# Substitutions in a nanobody against a response regulator receiver domain

The target is a response regulator receiver domain-containing protein from the Rhizobium/Agrobacterium group, possibly a single domain of a longer chain. Its binding site spans helices, strands and loops, mixing hydrophobic and charged side chains.

Target sequence: MKRPTILLLEDQPLVSWDVEEMLRDAGLGEAVMMASCRDAEAWLVDRSPDAAVLDIFLRDGECVEIAETLVRRNIPFVVHSAHSEPSDAHAVFLHGQWISKPADPTELLHAIRLCLLQAHCA

Starting nanobody: QVQLQESGGGLVQAGGSLRLSCAASEHIFDIWAMGWFRQAPGKEREFVAAIDWDDGSTYYADSVKGRFTISRDNAKRTQYLQMSSLKPEDTAVYYCAAKVDERDGDTGILKRYWGQGTQVTVSS

Predicted complex (target, then binder):
């Protein structure tokens, strides 16, 4: 059975390692990890993940275009952010499941599992 | 071929200090971050400390804050973990970890590397 690909977009090392370890321990899929919006945009040109975990605010900017691409392709995602809820300026992120930092690992894994169920039905 | 080489482990009495080092091989080119994890017998591997390779920002597990200090020497591709006020519960195998920005086509993907581990034993 093919393992899902999960795009992990995060530029803080602690969070990046925590989420990667969670995914590995749970056997949910293979993480493809990136630290910039630019790298994620380039990767998405000819590839699609089954689900994504996004931070809105990275060092090279906000990942609005990434979220727009995921929505356009019906790829489910989790927003893992220090903010509680999106503002009007970040409305595209409402299409994802919103998990505030710091997240309980159980809560984050549950959100990712829901994304993967959604991807399977697509 | 060994990608990450740990050193500095050993036996120390409670309250003592140790300094761990980890050098990345010359084949590891674009280090994004380095860090330390540890695993005690019968327990899950847990995060200890990390350092951002670019800006030097440091991160610590709550259990080691104030006692451990992570640092780096970019020129030597080496990280260090200064451990002070050691407790018996710090006894574990300590693993060096690195995330390296590697090219996959036109994009950079973070690839994780692990060392083989170094034993730290803190006697009471």
């Amino acid at each position: 059975m093919k393992r899902p690909t999960i795009l992990l977009l995060e530029d803080q090392p602690l969070v990046s390692w925590d989420v990667e370890e969670m995914l590995r321990d749970a056997g949910l899929g293979e993480a493809v990890m990136m630290a910039s919006c630019r790298d994620a945009e380039a990767w998405l040109v000819d590839r699609s993940p089954d689900a994504a975990v996004l931070d809105i605010f990275l060092r090279d900017g906000e990942c609005v275009e990434i979220a727009e691409t995921l929505v356009r392709r019906n790829i489910p995602f989790v927003v893992h952010s220090a903010h509680s809820e999106p503002s009007d300026a970040h409305a595209v992120f409402l299409h994802g499941q919103w998990i505030s930092k710091p997240a309980d690992p159980t809560e984050l894994l549950h959100a990712i599992r829901l994304c993967l169920l959604q991807a399977h039905c697509a | 071929q060994v990608q990450l080489q740990e050193s500095g482990g050993g036996l120390v009495q409670a309250g003592g200090s140790l300094r761990l080092s980890c050098a990345a091989s010359e084949h590891i080119f674009d280090i994004w971050a380095m860090g330390w994890f540890r695993q005690a017998p019968g327990k899950e591997r847990e995060f200890v400390a990390a350092i951002d390779w670019d800006d030097g920002s440091t991160y610590y597990a709550d259990s080691v804050k104030g006692r451990f200090t992570i640092s780096r020497d970019n020129a030597k591709r080496t990280q260090y973990l200064q451990m002070s006020s050691l407790k018996p519960e710090d006894t574990a195998v300590y693993y060096c970890a690195a995330k390296v920005d590697e090219r996959d086509g036109d994009t950079g993907i973070l690839k994780r590397y692990w060392g083989q581990g170094t034993q730290v034993t803190v006697s009471s």

Residues are numbered sequentially along each chain, without an antibody numbering scheme. All structures and binding changes here are computed predictions, not experimental observations. Each step modifies the current lead, the best design so far, and is compared with it.

## Step 1: I109R

Ile109, in the nanobody's CDR3, rests against target Val32. Replacing it with arginine is predicted to impair binding severely. No reliable bound arrangement emerges, perhaps because a charged group suits this hydrophobic strand surface poorly. The starting design remains the lead.

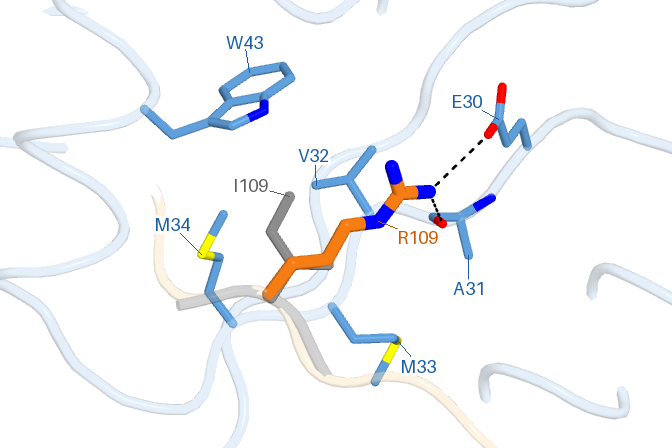
I109R near target Val32, Met33 and Met34, with the old side chain gray, the new one orange and target residues blue. Only one of the repeated predictions is pictured each time, with dashes for its possible hydrogen bonds; only those that persist from model to model count as bonds in the text.

## Step 2: A33L/D104Y

Ala33 in CDR1 touches target Pro13 and Trp17, while Asp104 in CDR3 forms a salt bridge with target Arg47. The pair is expected to reduce affinity sharply and is dropped. The complex cannot be modelled with confidence. Leucine may crowd the helix, but either substitution could be responsible.

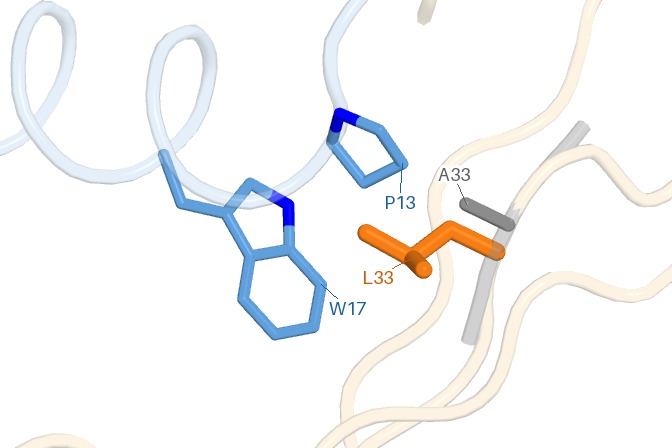
A33L beside target Pro13 and Trp17.

## Step 3: R112D

Arg112 in CDR3 forms salt bridges with target Glu20 and Glu21, but also lies near the positive Arg24. Reversing its charge is predicted to improve binding greatly, and this variant becomes the current lead.

Asp112 loses both bridges and sits near the like-charged Glu20, while nanobody Lys99 gains contact with target Ser16. Relief of repulsion from Arg24 may help, but the contacts do not readily explain so large a gain.

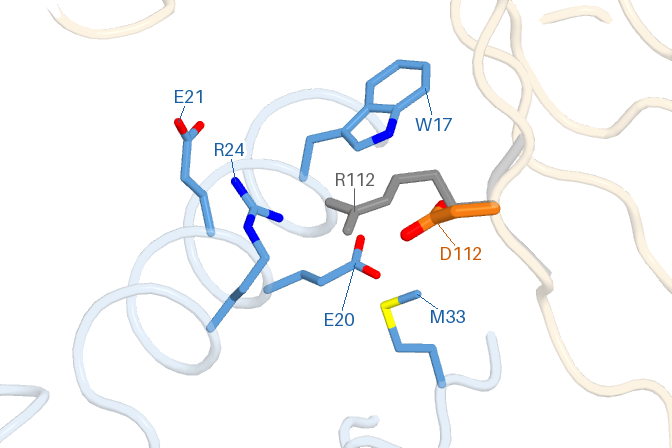
R112D near target Glu20, Glu21 and Arg24.

## Step 4: D101L/G108R

Both CDR3 positions face target Asp39: Asp101 brings a like charge close, and Gly108 hydrogen-bonds to it through the backbone. Together, the substitutions are expected to enhance affinity, and both are kept.

Leu101 only grazes Asp39, whereas Arg108 lies against it and forms a salt bridge. Nanobody Thr107 and Leu110 also gain contacts. A less negative loop plausibly suits this acidic spot, though the two contributions cannot be separated.

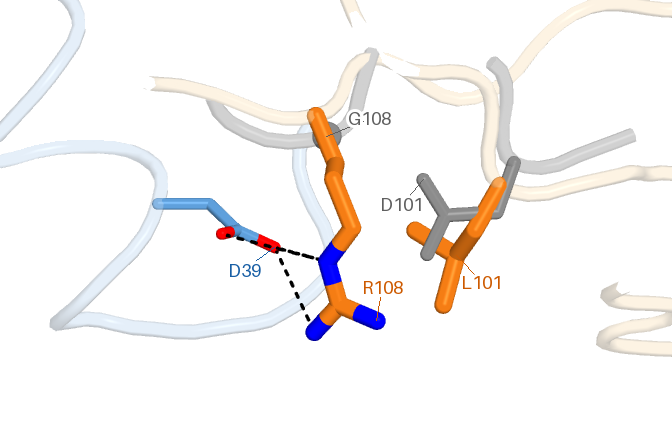
G108R and D101L around target Asp39.

## Step 5: G35Y/L110Y

Gly35 in CDR1 hardly reaches target Trp17. Leu110 in CDR3 pairs its backbone with target Met33 and contacts Met33 and Ala35. Introducing two tyrosines is predicted to impair binding, so the lead stands.

Tyr35 meets Pro13 and Trp17, and Tyr110 adds hydrogen bonds to Ala35 and Asp39. However, the backbone pairing with Met33 disappears, suggesting that the rings gain contacts by displacing the loop.

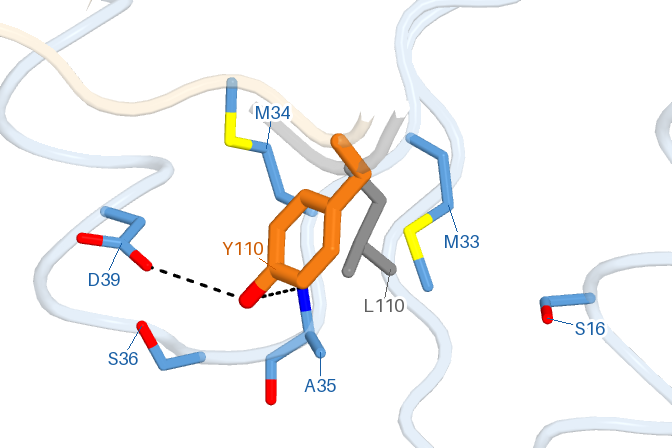
L110Y near target Met33, Met34, Ala35 and Asp39.

## Step 6: D104S

Serine replaces Asp104, the CDR3 salt-bridge partner of target Arg47. Predicted affinity is essentially unchanged, and the lead keeps aspartate. Ser104 scarcely contacts Arg47, so the bridge probably contributes little, as is common for ion pairs exposed to water.

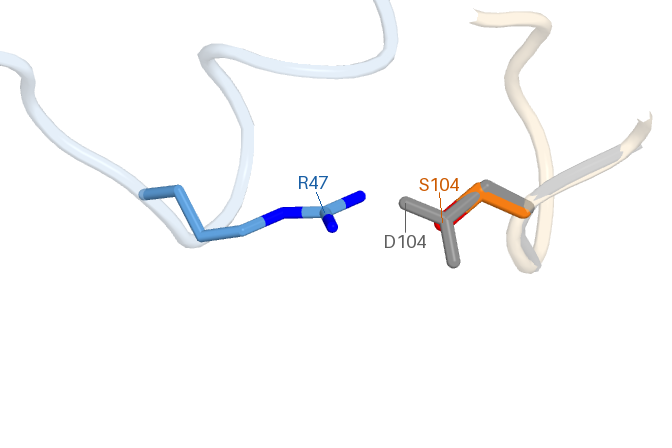
D104S beside target Arg47.

## Step 7: D52E/T107S

Asp52 in CDR2 pairs with target Arg59. Thr107 in CDR3 hydrogen-bonds to the backbone of target Asp39 and touches Ala42 and Trp43. These conservative substitutions are predicted to improve binding, giving a new lead.

The longer Glu52 keeps the salt bridge and reaches Pro13, while Ser107 preserves threonine's contacts. Nanobody Lys99 gains a hydrogen bond to Ser16 but loses its bridge to Glu20, and the backbones of Asp104 and Arg108 bond to Arg47 and Asp39, respectively. The pair may let the loops settle more closely.

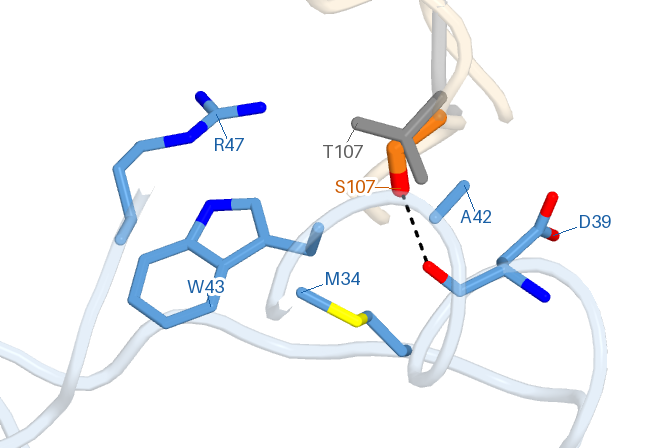
T107S near target Asp39, Ala42 and Trp43.

## Step 8: K99R/L101V

In CDR3, Lys99 hydrogen-bonds to target Ser16 and lies against Trp17, while Leu101 brushes Asp39. This combination is expected to reduce affinity and is set aside.

Arg99 retains lysine's contacts and adds Met33, but Val101 makes no lasting contact, and Arg108 loses its backbone bond to Asp39. Either substitution may shift the loop.

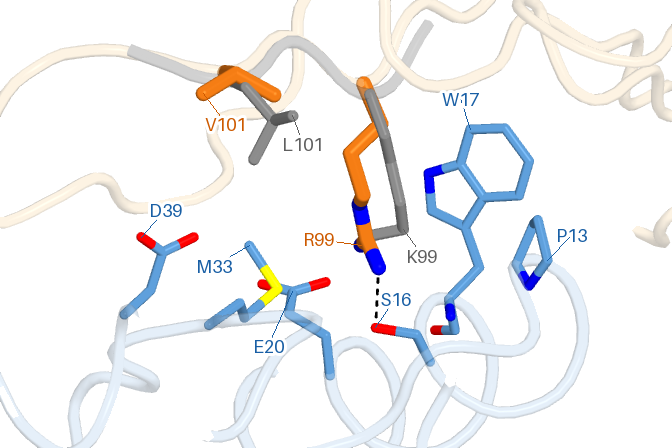
K99R and L101V near target Ser16, Trp17, Met33 and Asp39.

## Step 9: D104S

In the current lead, Asp104 holds target Arg47 through both a salt bridge and a backbone hydrogen bond. With serine here, the model predicts about the same binding, and the lead is retained. Ser104 keeps the backbone bond and makes another hydrogen bond to Arg47, again suggesting that the charge is dispensable.

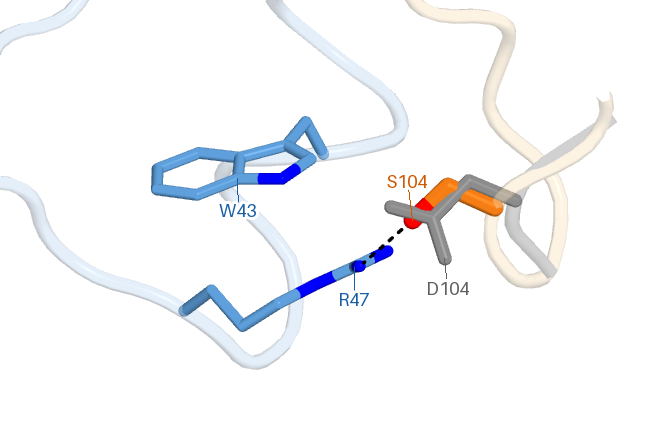
D104S near target Trp43 and Arg47.

## Step 10: G35T

Threonine replaces CDR1 Gly35, which has only marginal contact with target Trp17. The substitution is predicted to impair binding and is not adopted.

Thr35 hydrogen-bonds to Trp17, but the bonds from nanobody Lys99 to Ser16 and from the Arg108 backbone to Asp39 are lost. Glycine probably leaves room that the interface needs around the tryptophan.

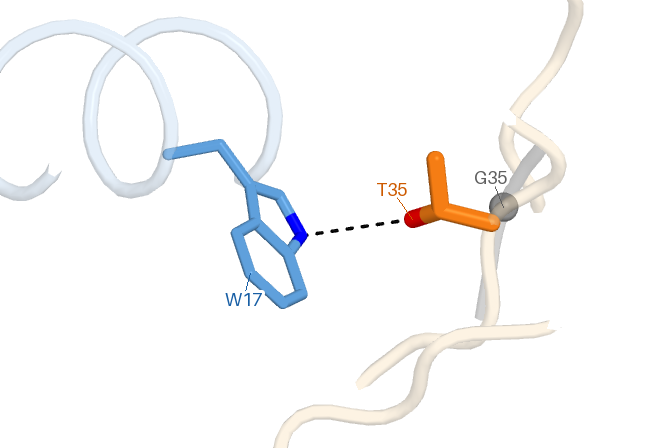
G35T beside target Trp17.

## Step 11: A97F/L110S

Ala97 in CDR3 contacts target Trp17, and Leu110 lies along target Met33 and Ala35. The pair is expected to reduce affinity substantially, leaving the lead in place.

Phe97 loses Trp17 and only skims Leu14. Ser110 keeps the backbone pairing with Met33 but no longer touches Ala35. Crowding at position 97, reduced hydrophobic contact at 110, or both could account for the result.

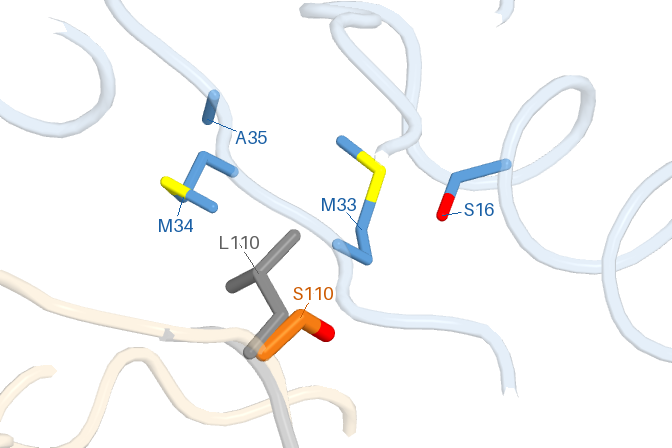
L110S near target Met33, Met34 and Ala35.

## Step 12: S107A/I109F

Ser107 bonds to the backbone of target Asp39 and touches Ala42 and Trp43, while its CDR3 neighbor Ile109 now rests on target Met34. No appreciable change in binding is predicted, and neither substitution is carried forward.

Ala107 loses the hydrogen bond but keeps the packing, and Phe109 still meets Met34. Both positions seem tolerant of these nonpolar replacements, although opposing effects could cancel.

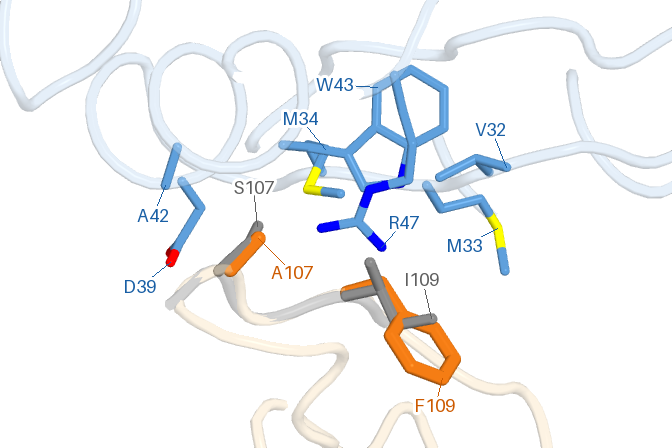
S107A and I109F near target Met34, Asp39, Ala42 and Trp43.

## Step 13: R108K

Arg108 in CDR3 engages target Asp39 through packing, a salt bridge and a backbone hydrogen bond. Lysine is expected to leave affinity much as it is, so arginine stays. Lys108 retains only the backbone bond, implying that the direct salt bridge is not essential.

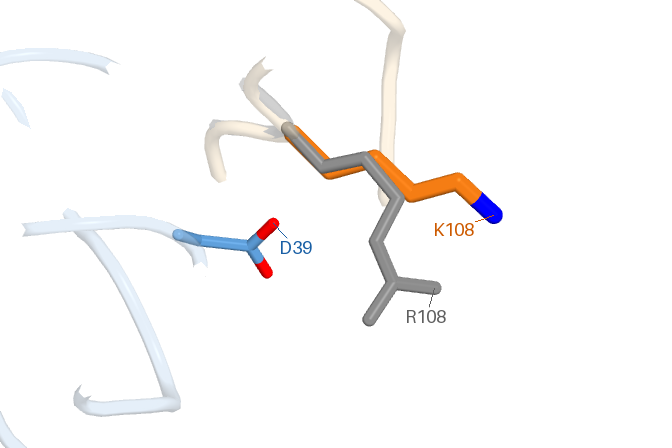
R108K beside target Asp39.

## Step 14: G35H/D104N

Gly35 in CDR1 sits at the edge of target Trp17, and Asp104 in CDR3 grips target Arg47. These substitutions are predicted to impair binding strongly and are discarded.

His35 presses against Trp17, Asn104 keeps a hydrogen bond to Arg47, and nanobody Lys99 loses its bond to Ser16. Since serine is tolerated at 104, bulk at 35 is the likelier cause, though it is not isolated here.

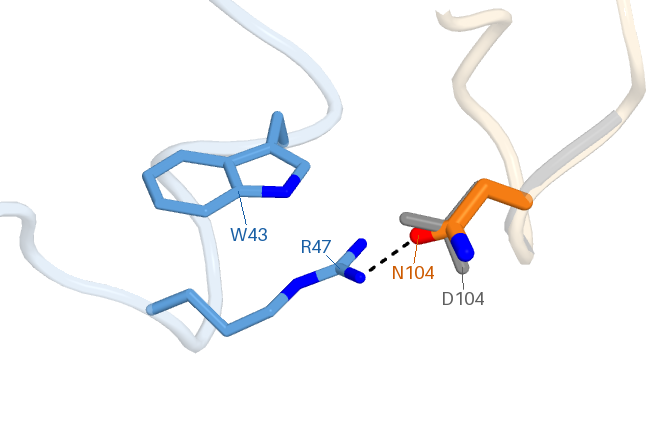
D104N near target Trp43 and Arg47.

## Step 15: L101N/L110F

Within CDR3, Leu101 lightly touches target Asp39, and Leu110 contacts target Met33 and Ala35. Changing both is expected to reduce affinity, so the leucines remain.

Phe110 preserves the backbone pairing and adds Met34, but Asn101 has no stable partner. Nanobody Arg108 loses its salt bridge, and framework Glu44 approaches the like-charged target Asp25. The nanobody may be shifting, but the contacts identify no clear cause.

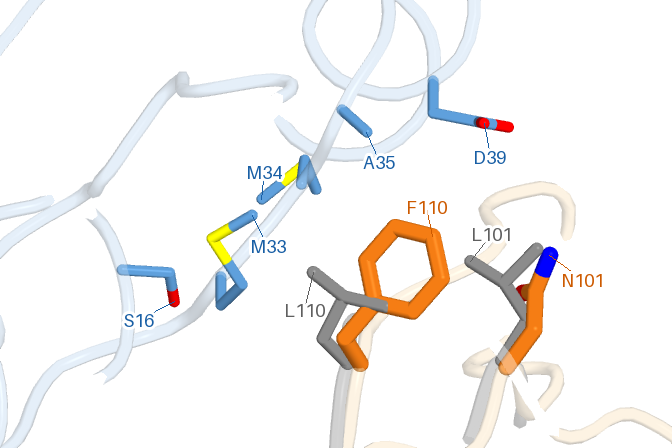
L110F and L101N near target Met33, Met34, Ala35 and Asp39.

## Step 16: G35T/D106G

Gly35 in CDR1 and Asp106 in CDR3 make only glancing contacts, with target Trp17 and Ala42 respectively. The pair is predicted to impair binding and is not kept.

Thr35 again bonds to Trp17, with the same losses at Ser16 and Asp39 as in step 10, while Gly106 remains peripheral. Threonine alone probably explains the outcome.

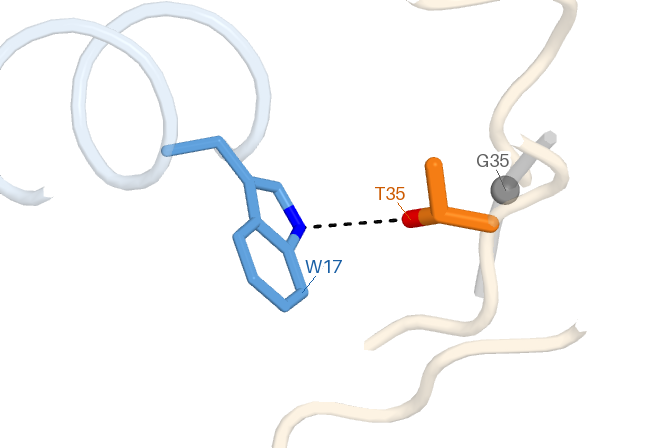
G35T next to target Trp17.

## The design with D52E/D101L/T107S/G108R/R112D

The best design is the lead from step 7. It is predicted to bind far better than the starting nanobody, and its interface is modelled with confidence.

Final sequence: QVQLQESGGGLVQAGGSLRLSCAASEHIFDIWAMGWFRQAPGKEREFVAAIEWDDGSTYYADSVKGRFTISRDNAKRTQYLQMSSLKPEDTAVYYCAAKVLERDGDSRILKDYWGQGTQVTVSS

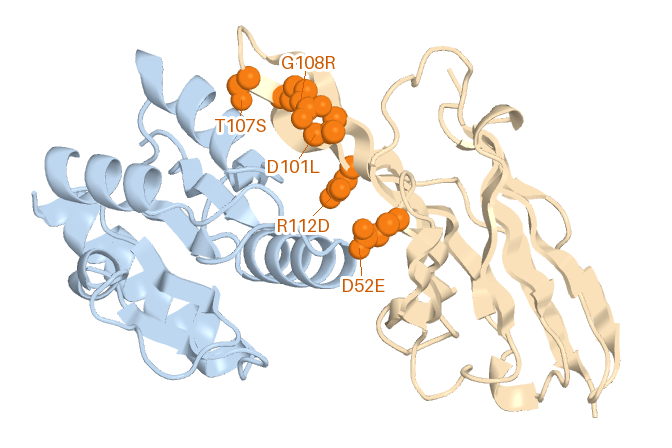
The final complex, with the target pale blue, the nanobody pale orange and side chains that differ from the start as orange spheres.

## What the predictions favor

Around target Pro13, Leu14 and Trp17, the predictions favor nanobody Trp32, Phe37 and Phe47 alongside small residues at 33, 35 and 97, with Lys99 bonding to Ser16. Glycine at 35 has the best support, since every design that replaces it fares worse. The evidence for the alanines comes from paired substitutions, and the aromatics are untested.

Along the target strand containing Met33 and Met34, the preferred arrangement is a hydrophobic residue at 109 and leucine at 110, with its backbone paired to Met33. Near Asp39, Ala42 and Trp43, it is a small residue at 107 and arginine or lysine at 108, accompanied by leucine at 101. Glu52 suits target Arg59, while aspartate or serine serves at 104. At 112, aspartate is strongly preferred to arginine despite the nearby target glutamates.

The predictions argue against arginine at 109 and added bulk around Trp17. They also caution against judging a substitution by its new contacts alone, since a local gain can coincide with losses elsewhere in the interface.